The starting design is a 115-residue nanobody that sits with all three CDR loops against a largely helical face of its target, a thiol-disulfide isomerase/thioredoxin from Pseudoteredinibacter. All structures and binding effects described here come from computer models of the interface, and none has been measured.

Target sequence: MKRSSWLAGIVKQKSLAFLSLLILTAALGACSKDQSVELANGSDLSLNAQQILVVNYWAKWCKPCLHEIPELNRLNQQDGITVVGFDFDKHQGQELNDLIAKMKIEFPVLAGHLEPNRIHPELTRKAQALPMTYLIRIPNPESGEAVRLSKALLGPQTEVGLLAKIEKFQSQL

Starting nanobody: EVQLVESGGGLVQAGESLRLSCAASGSTSGIYLIGWYRQPPGKQREGVAAISSSGGTDYAESVKGRFAISKANAKNTVYLQMNSLRPEDTAVYYCKVLKRIHTYWGQGTQVTVSS

Backbone model:
Amino acid sequence: MKRSSWLAGIVKQKSLAFLSLLILTAALGACSKDQSVELANGSDLSLNAQQILVVNYWAKWCKPCLHEIPELNRLNQQDGITVVGFDFDKHQGQELNDLIAKMKIEFPVLAGHLEPNRIHPELTRKAQALPMTYLIRIPNPESGEAVRLSKALLGPQTEVGLLAKIEKFQSQL
Amino acid sequence: EVQLVESGGGLVQAGESLRLSCAASGSTSGIYLIGWYRQPPGKQREGVAAISSSGGTDYAESVKGRFAISKANAKNTVYLQMNSLRPEDTAVYYCKVLKRIHTYWGQGTQVTVSS
């Protein structure tokens, strides 16, 4: 089996036949694809290594977004939580980095050429209002659970409010 | 595992003050929030106030301006100062800790406000 991609639903995997067996699985070998995204500072964020991602859509003209930034900076300091910002206007390169510094954003920001679908396939660049926030739960890889995405949280948030929403989001299993 | 010890409840007259304490012990690393909830007679438990490990606070609208939550960083202790108490503040008050994915509750302390 020579593969550079993999099919959904196998799993068994085991396969299943197939596959593998495997393997089987042992496999592998398997070189699993690292799911990472480029950040505005040129580094990469490994999505699989995260526990809770907080995806925040912002723009420099959005006054409630500016007031929210200190709350998100504090939230990003919490163990097991990573905030990822998306610049709605998609500034790029040095212009984006100058803006991040000017606005005192201390959390990771997605590179300007990328869109939120690189973080989660159901996310788009569109927003009903700014600021807009999503919660994403990355499960322990050994649990067998799927990645979960919240509904959009519209309007400015606080650190305490988001922590409470994270509790509810995690308890809905 | 986190253990929570609440204190400071009692019977008071309307307009008076009480200060509740919640001391957290045991495995206290990774606490996101410590909060106060209350269960009025015959009603569901409701949130009152919360404080994050970074010091951010939030309050139920019904207690804003009357209640203040604070923490003593060195002691893992959270306080709820309850001023201008009203009969509708009568409830069992519970401390809650959110430690990442785990929630821990105290046993509760009764607050009774008579008119």

Residues are numbered sequentially along each chain, without an antibody numbering scheme. In CDR1, Y32 lies against the target's Q78, I81 and L163 and hydrogen-bonds to the backbone of D79, while L33 rests on the target's V160 and L163. In CDR2, S52 and S54 hydrogen-bond to the target's E159, and S53 to its Q78. Nanobody S54 and D58 also lean on target R74 and V160, respectively. In CDR3, K96, L98 and T103 surround the target's E167, R100 forms a salt bridge with its D79, and I101 touches its Q170. All mutations below are in the nanobody.

What does L98N do in CDR3? It is predicted to weaken binding. Leucine lay against the target's E167, and asparagine hydrogen-bonds to it instead, while nanobody D58 gains a hydrogen bond to target T158. However, Y32 loses its hold on the target's D79 backbone and I81, and R100 loses its salt bridge. The new bonds apparently do not make up for the lost nonpolar packing and the disturbance nearby. The starting design remains the best design so far.

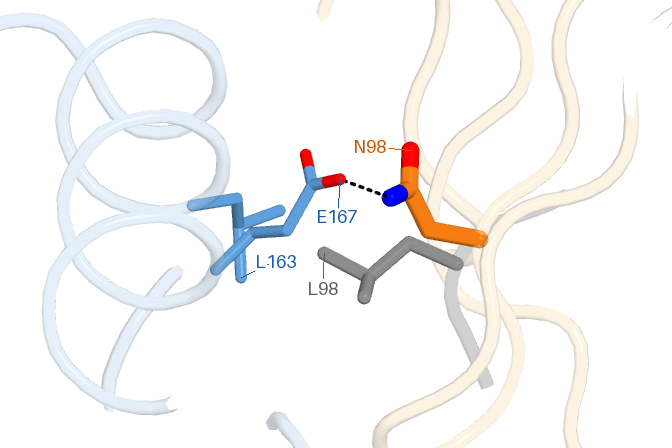
L98N beside the target's L163 and E167, with the old side chain in gray, the new one in orange and target residues in blue. Throughout, dashed lines are the polar contacts of just the one model drawn; the text follows the consensus of the predictions, so the two can differ.

How does K96I, in the same loop, compare? This variant is predicted to bind much more weakly, and the model cannot place it reliably. Lysine formed a salt bridge with the target's E167, which the shorter, uncharged isoleucine cannot do. That suggests the charge pair anchors CDR3, and K96 stays.

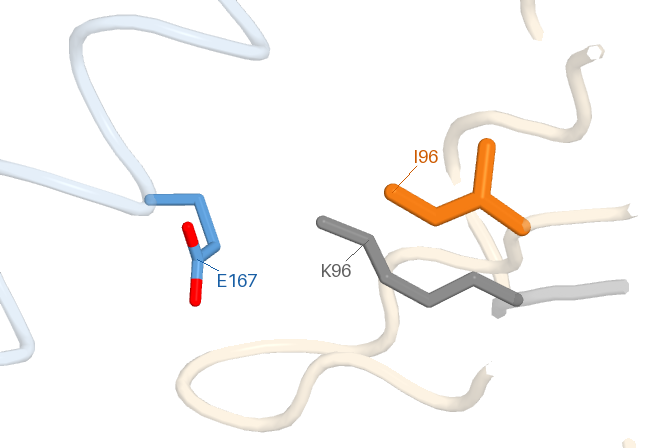
K96I beside the target's E167.

What happens with Y32L/L98F/H102N? The calculation favors the combination. L32 keeps contact with the target's Q78 and L163, though it gives up I81 and the hydrogen bond to D79. F98 still lies against the target's E167 and now reaches I166, a nonpolar neighbor suited to an aromatic ring. Position 102 has no consistent target contact before or after. The wider packing at 98 is a plausible benefit, but no mutation is isolated. All three carry forward in the new best design so far.

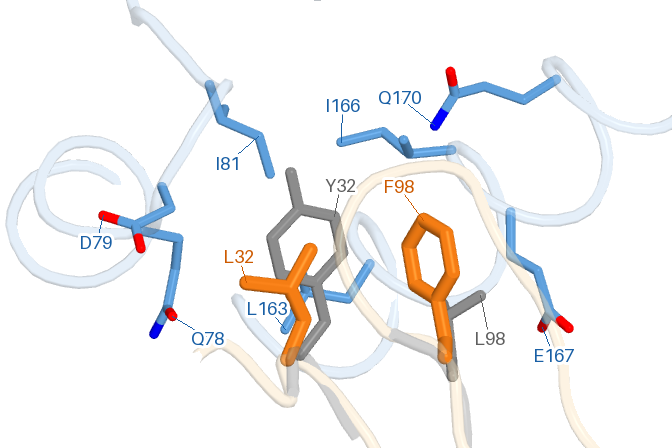
Y32L and L98F with target residues including Q78, L163, I166 and E167.

What is the effect of adding I34V/G56S? The pair is predicted to strengthen binding. In CDR2, G56 only grazed the target's V160, whereas serine hydrogen-bonds to R74 and E159. A hydroxyl can both donate and accept hydrogen bonds, which suits a spot between opposite charges. The backbone of nanobody R100 also gains a hydrogen bond to target Q170. Position 34 in CDR1 makes no lasting target contact as either residue, so serine is the likelier contributor, although an indirect effect of valine remains possible. Both mutations are kept.

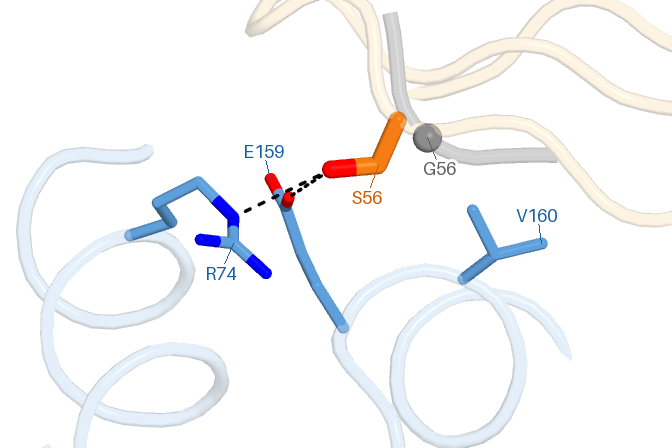
G56S among the target's R74, E159 and V160.

How does L33F/S52G fare? It is predicted to be very harmful, and no dependable binding position emerges. In the best design so far, L33 fits against the target's V160, L163 and A164, and nanobody S52 hydrogen-bonds to E159. Phenylalanine may be too bulky for that patch, and glycine has no hydroxyl to offer. Either could explain the result, and neither is kept.

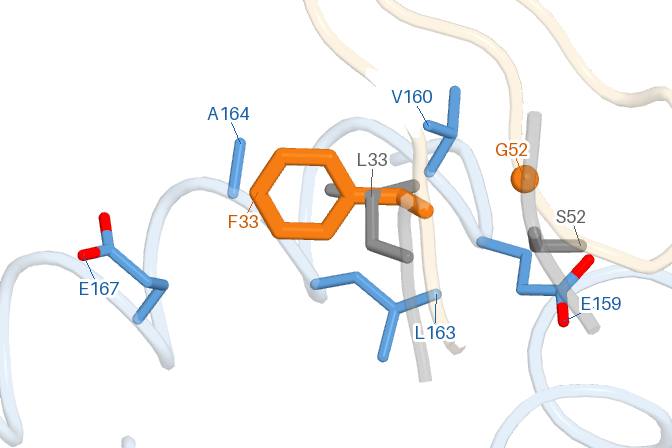
L33F and S52G near the target's E159, V160, L163 and A164.

What about L32F/S52T? The calculation strongly disfavors this variant and leaves its placement uncertain. L32 touched the target's Q78, D79 and L163, and nanobody S52 bonded to E159. Threonine retains a hydroxyl, but its extra methyl group might spoil the geometry. The starting design accommodated tyrosine at 32, so ring size alone is a weak explanation, though the two effects cannot be separated. Both mutations are dropped.

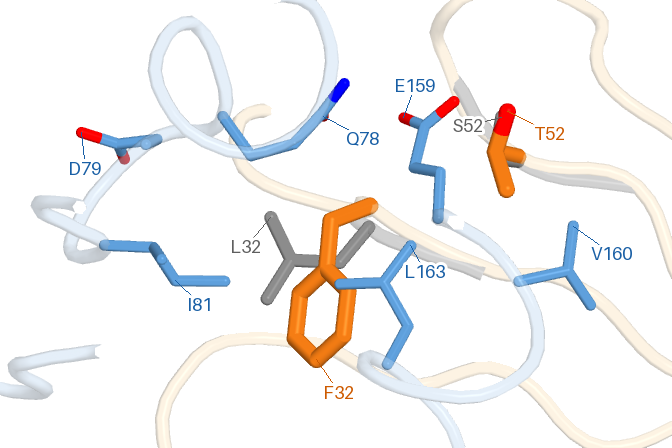
L32F and S52T laid onto the earlier design's pose, near the target's Q78, D79, E159 and L163.

What does L33F/S53L do? Binding is predicted to be far weaker, with no trustworthy model of the complex. Leucine at 53 cannot make serine's hydrogen bond to the target's Q78, and phenylalanine again replaces the leucine fitted to target V160, L163 and A164. Its presence in both unfavorable pairs casts suspicion on L33F without proving it responsible. The best design so far stands.

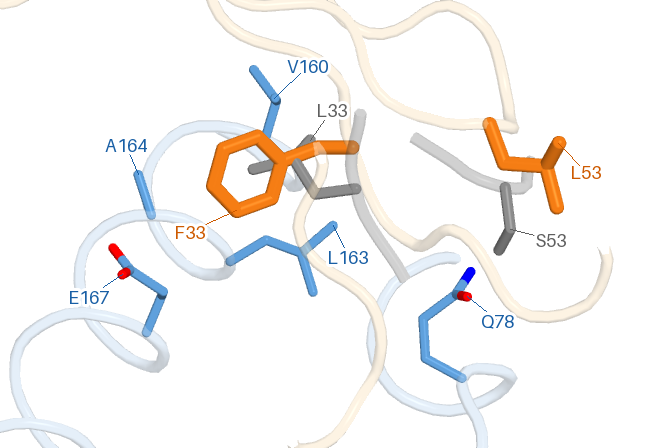
L33F and S53L near the target's Q78, V160, L163 and A164.

How does L32Y/S52Y compare? It is predicted to be strongly deleterious, and the nanobody finds no convincing position. L32Y restores the starting residue beside the target's Q78 and L163, so S52Y is the more likely cause. Tyrosine carries its hydroxyl much farther from the backbone than serine does, and probably cannot make the same bond to target E159. The variant is set aside.

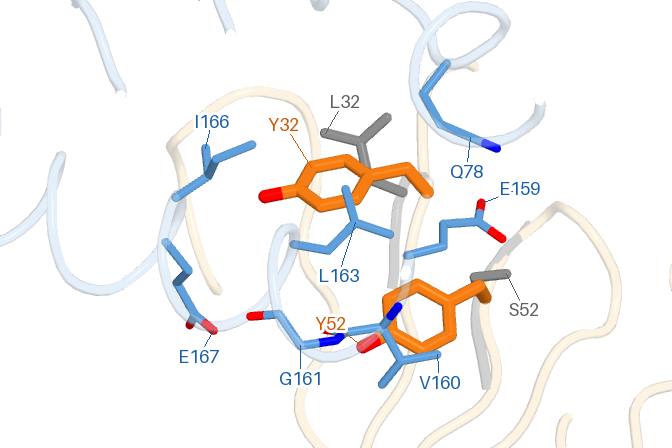
L32Y and S52Y laid onto the earlier design's pose, near the target's Q78, E159, V160 and L163.

What follows from R100L in CDR3? This mutation is predicted to be beneficial. The salt bridge to the target's D79 disappears, and leucine settles against target Q51, I52 and G80 while keeping the backbone hydrogen bond to Q170. Nanobody I101 loses its contact with Q170. A salt bridge exposed to water often contributes little, so covering the nonpolar strand residue I52 of the target may be worth more. This variant becomes the best design so far.

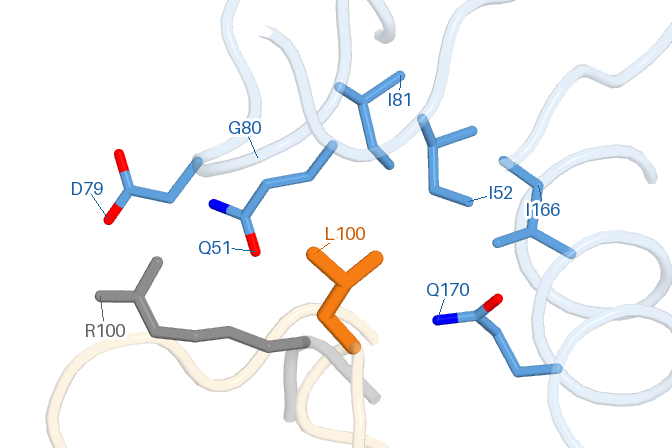
R100L with target residues including Q51, I52, D79, G80 and Q170.

How does G30E/S53F/F98G perform? It is predicted to weaken binding greatly. In CDR1, G30 brushed the target's D79, and glutamate makes no steady contact, perhaps because like charges repel. F53 lies against target Q78 but loses serine's hydrogen bond. G98 gives up the target's I166 and hardly reaches E167, and nanobody T103 loses its bond to E167 as well. Removing the ring probably leaves a gap, though any of the mutations could contribute. None carries forward.

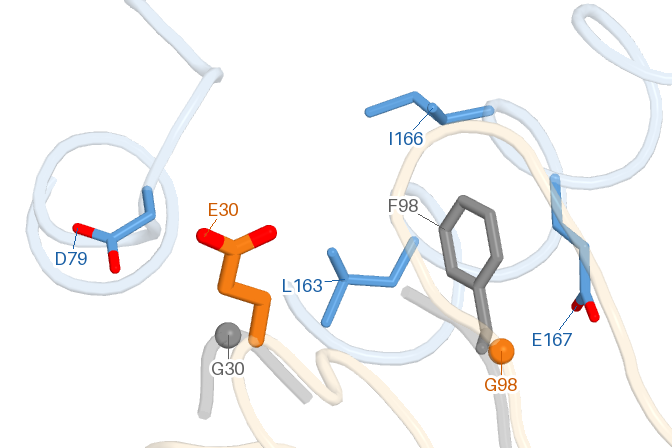
F98G and G30E near the target's D79, L163, I166 and E167.

What does S56W do in CDR2? The variant is predicted to bind far more weakly. Tryptophan rests against the target's R74, but serine's hydrogen bonds to R74 and E159 are gone, and nanobody L33 loses contact with target V160. The large ring seems both to sacrifice the polar bonds and to disturb nearby packing. S56 is retained.

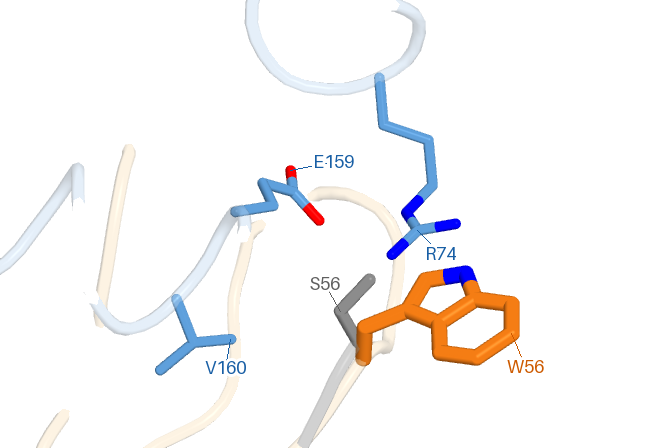
S56W beside the target's R74, E159 and V160.

What is the result of L32Y/L33A/V34I in CDR1? The calculation strongly disfavors it and gives no reliable arrangement of the two proteins. Y32 and I34 were both present in the starting design, which points toward L33A. Alanine is probably too short to cover the target's V160, L163 and A164 as leucine did. The best design so far is unchanged.

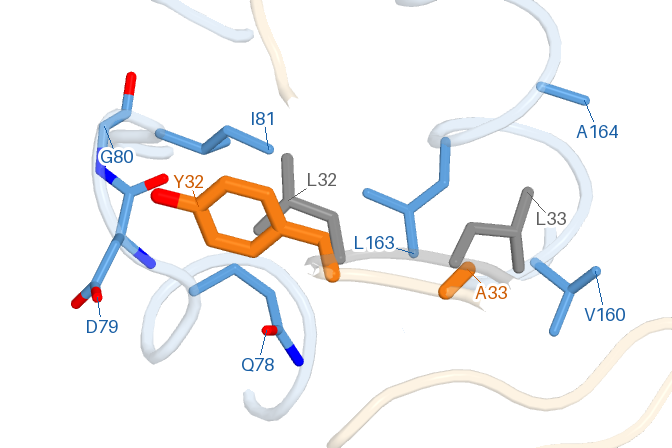
L32Y and L33A laid onto the earlier design's pose, near the target's Q78, V160, L163 and A164.

How does L32I/L33P fare in the same loop? It is predicted to be highly deleterious, and its position on the target is unresolved. Both leucines touched the target's L163, with L33 also covering V160 and A164. Isoleucine branches closer to the backbone, and proline restricts the backbone and lacks leucine's reach. The pair may therefore reshape CDR1, and it is not kept.

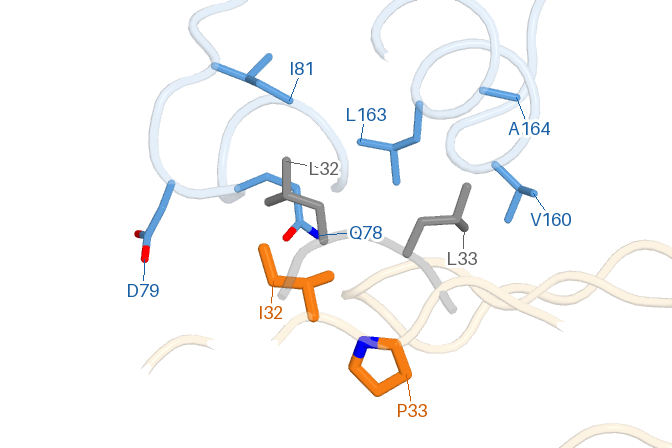
L32I and L33P laid onto the earlier design's pose, near the target's V160, L163 and A164.

What does K96Q/L100I/T103R do to CDR3? The combination is predicted to be very harmful. Q96 loses the salt bridge and scarcely touches the target's E167, while R103 trades threonine's hydrogen bond for a salt bridge to that same glutamate. I100 keeps target I52 and the backbone bond to Q170, but exchanges Q51 and G80 for I81. Together with K96I, this suggests that the position of the positive charge matters, although the other mutations may share the cost. All three are discarded.

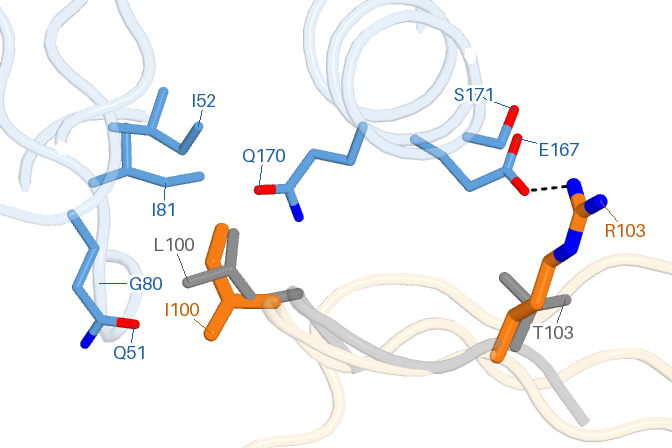
L100I and T103R with target residues including I52, I81, E167 and Q170.

What happens with S52N/S54T/L100G? This variant is predicted to bind much more weakly, and the model settles on no credible complex. Both nanobody serines hydrogen-bonded to the target's E159, and their larger replacements may not fit the same way despite being polar. Glycine also removes the side chain that covered target Q51, I52 and G80. These effects cannot be told apart, and the variant is dropped.

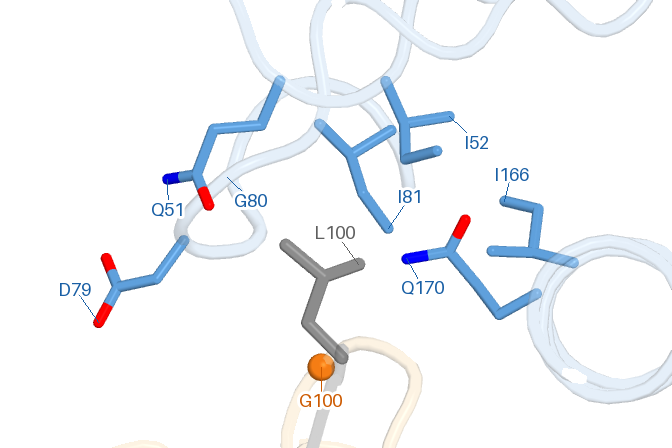
L100G laid onto the earlier design's pose, near the target's Q51, I52, G80 and Q170.

The best design overall carries Y32L/I34V/G56S/L98F/R100L/H102N. It is predicted to bind far more tightly than the starting nanobody, with a confidently modelled interface.

Final nanobody: EVQLVESGGGLVQAGESLRLSCAASGSTSGILLVGWYRQPPGKQREGVAAISSSGSTDYAESVKGRFAISKANAKNTVYLQMNSLRPEDTAVYYCKVFKLINTYWGQGTQVTVSS

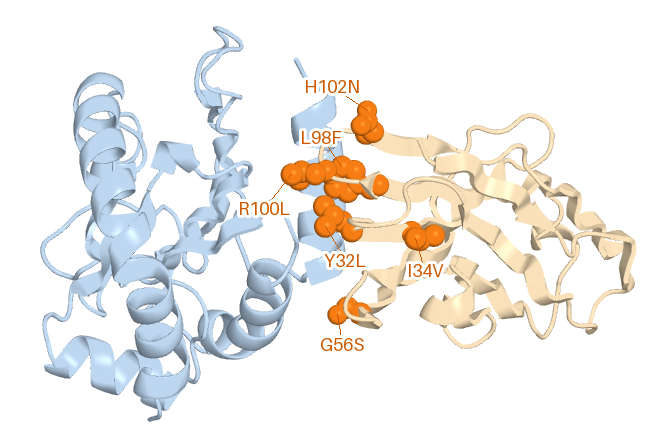
The final complex, with the target in pale blue, the nanobody in pale orange and side chains that differ from the start as orange spheres.

Against this target, the predictions favor small hydroxyl side chains in CDR2: serines at 52, 54 and 56 around the target's E159, with S56 also bonding to R74 and S53 to Q78. They favor leucines at nanobody positions 32 and 33 over the target's L163, with L33 extending to V160 and A164. In CDR3, they favor K96 and T103 facing the target's E167, phenylalanine at 98 against I166 and E167, and leucine at 100 against target Q51, I52 and G80, with its backbone bonded to Q170.

The calculation argues against removing the charge at nanobody position 96, putting asparagine at 98 or placing a bulky ring at 56. Every variant that alters L33 or S52 of the nanobody is also strongly disfavored, although always with other mutations present. Overall, the predictions favor nonpolar side chains that fit the target's nonpolar patches, with polar and charged groups placed closely around its E159 and E167.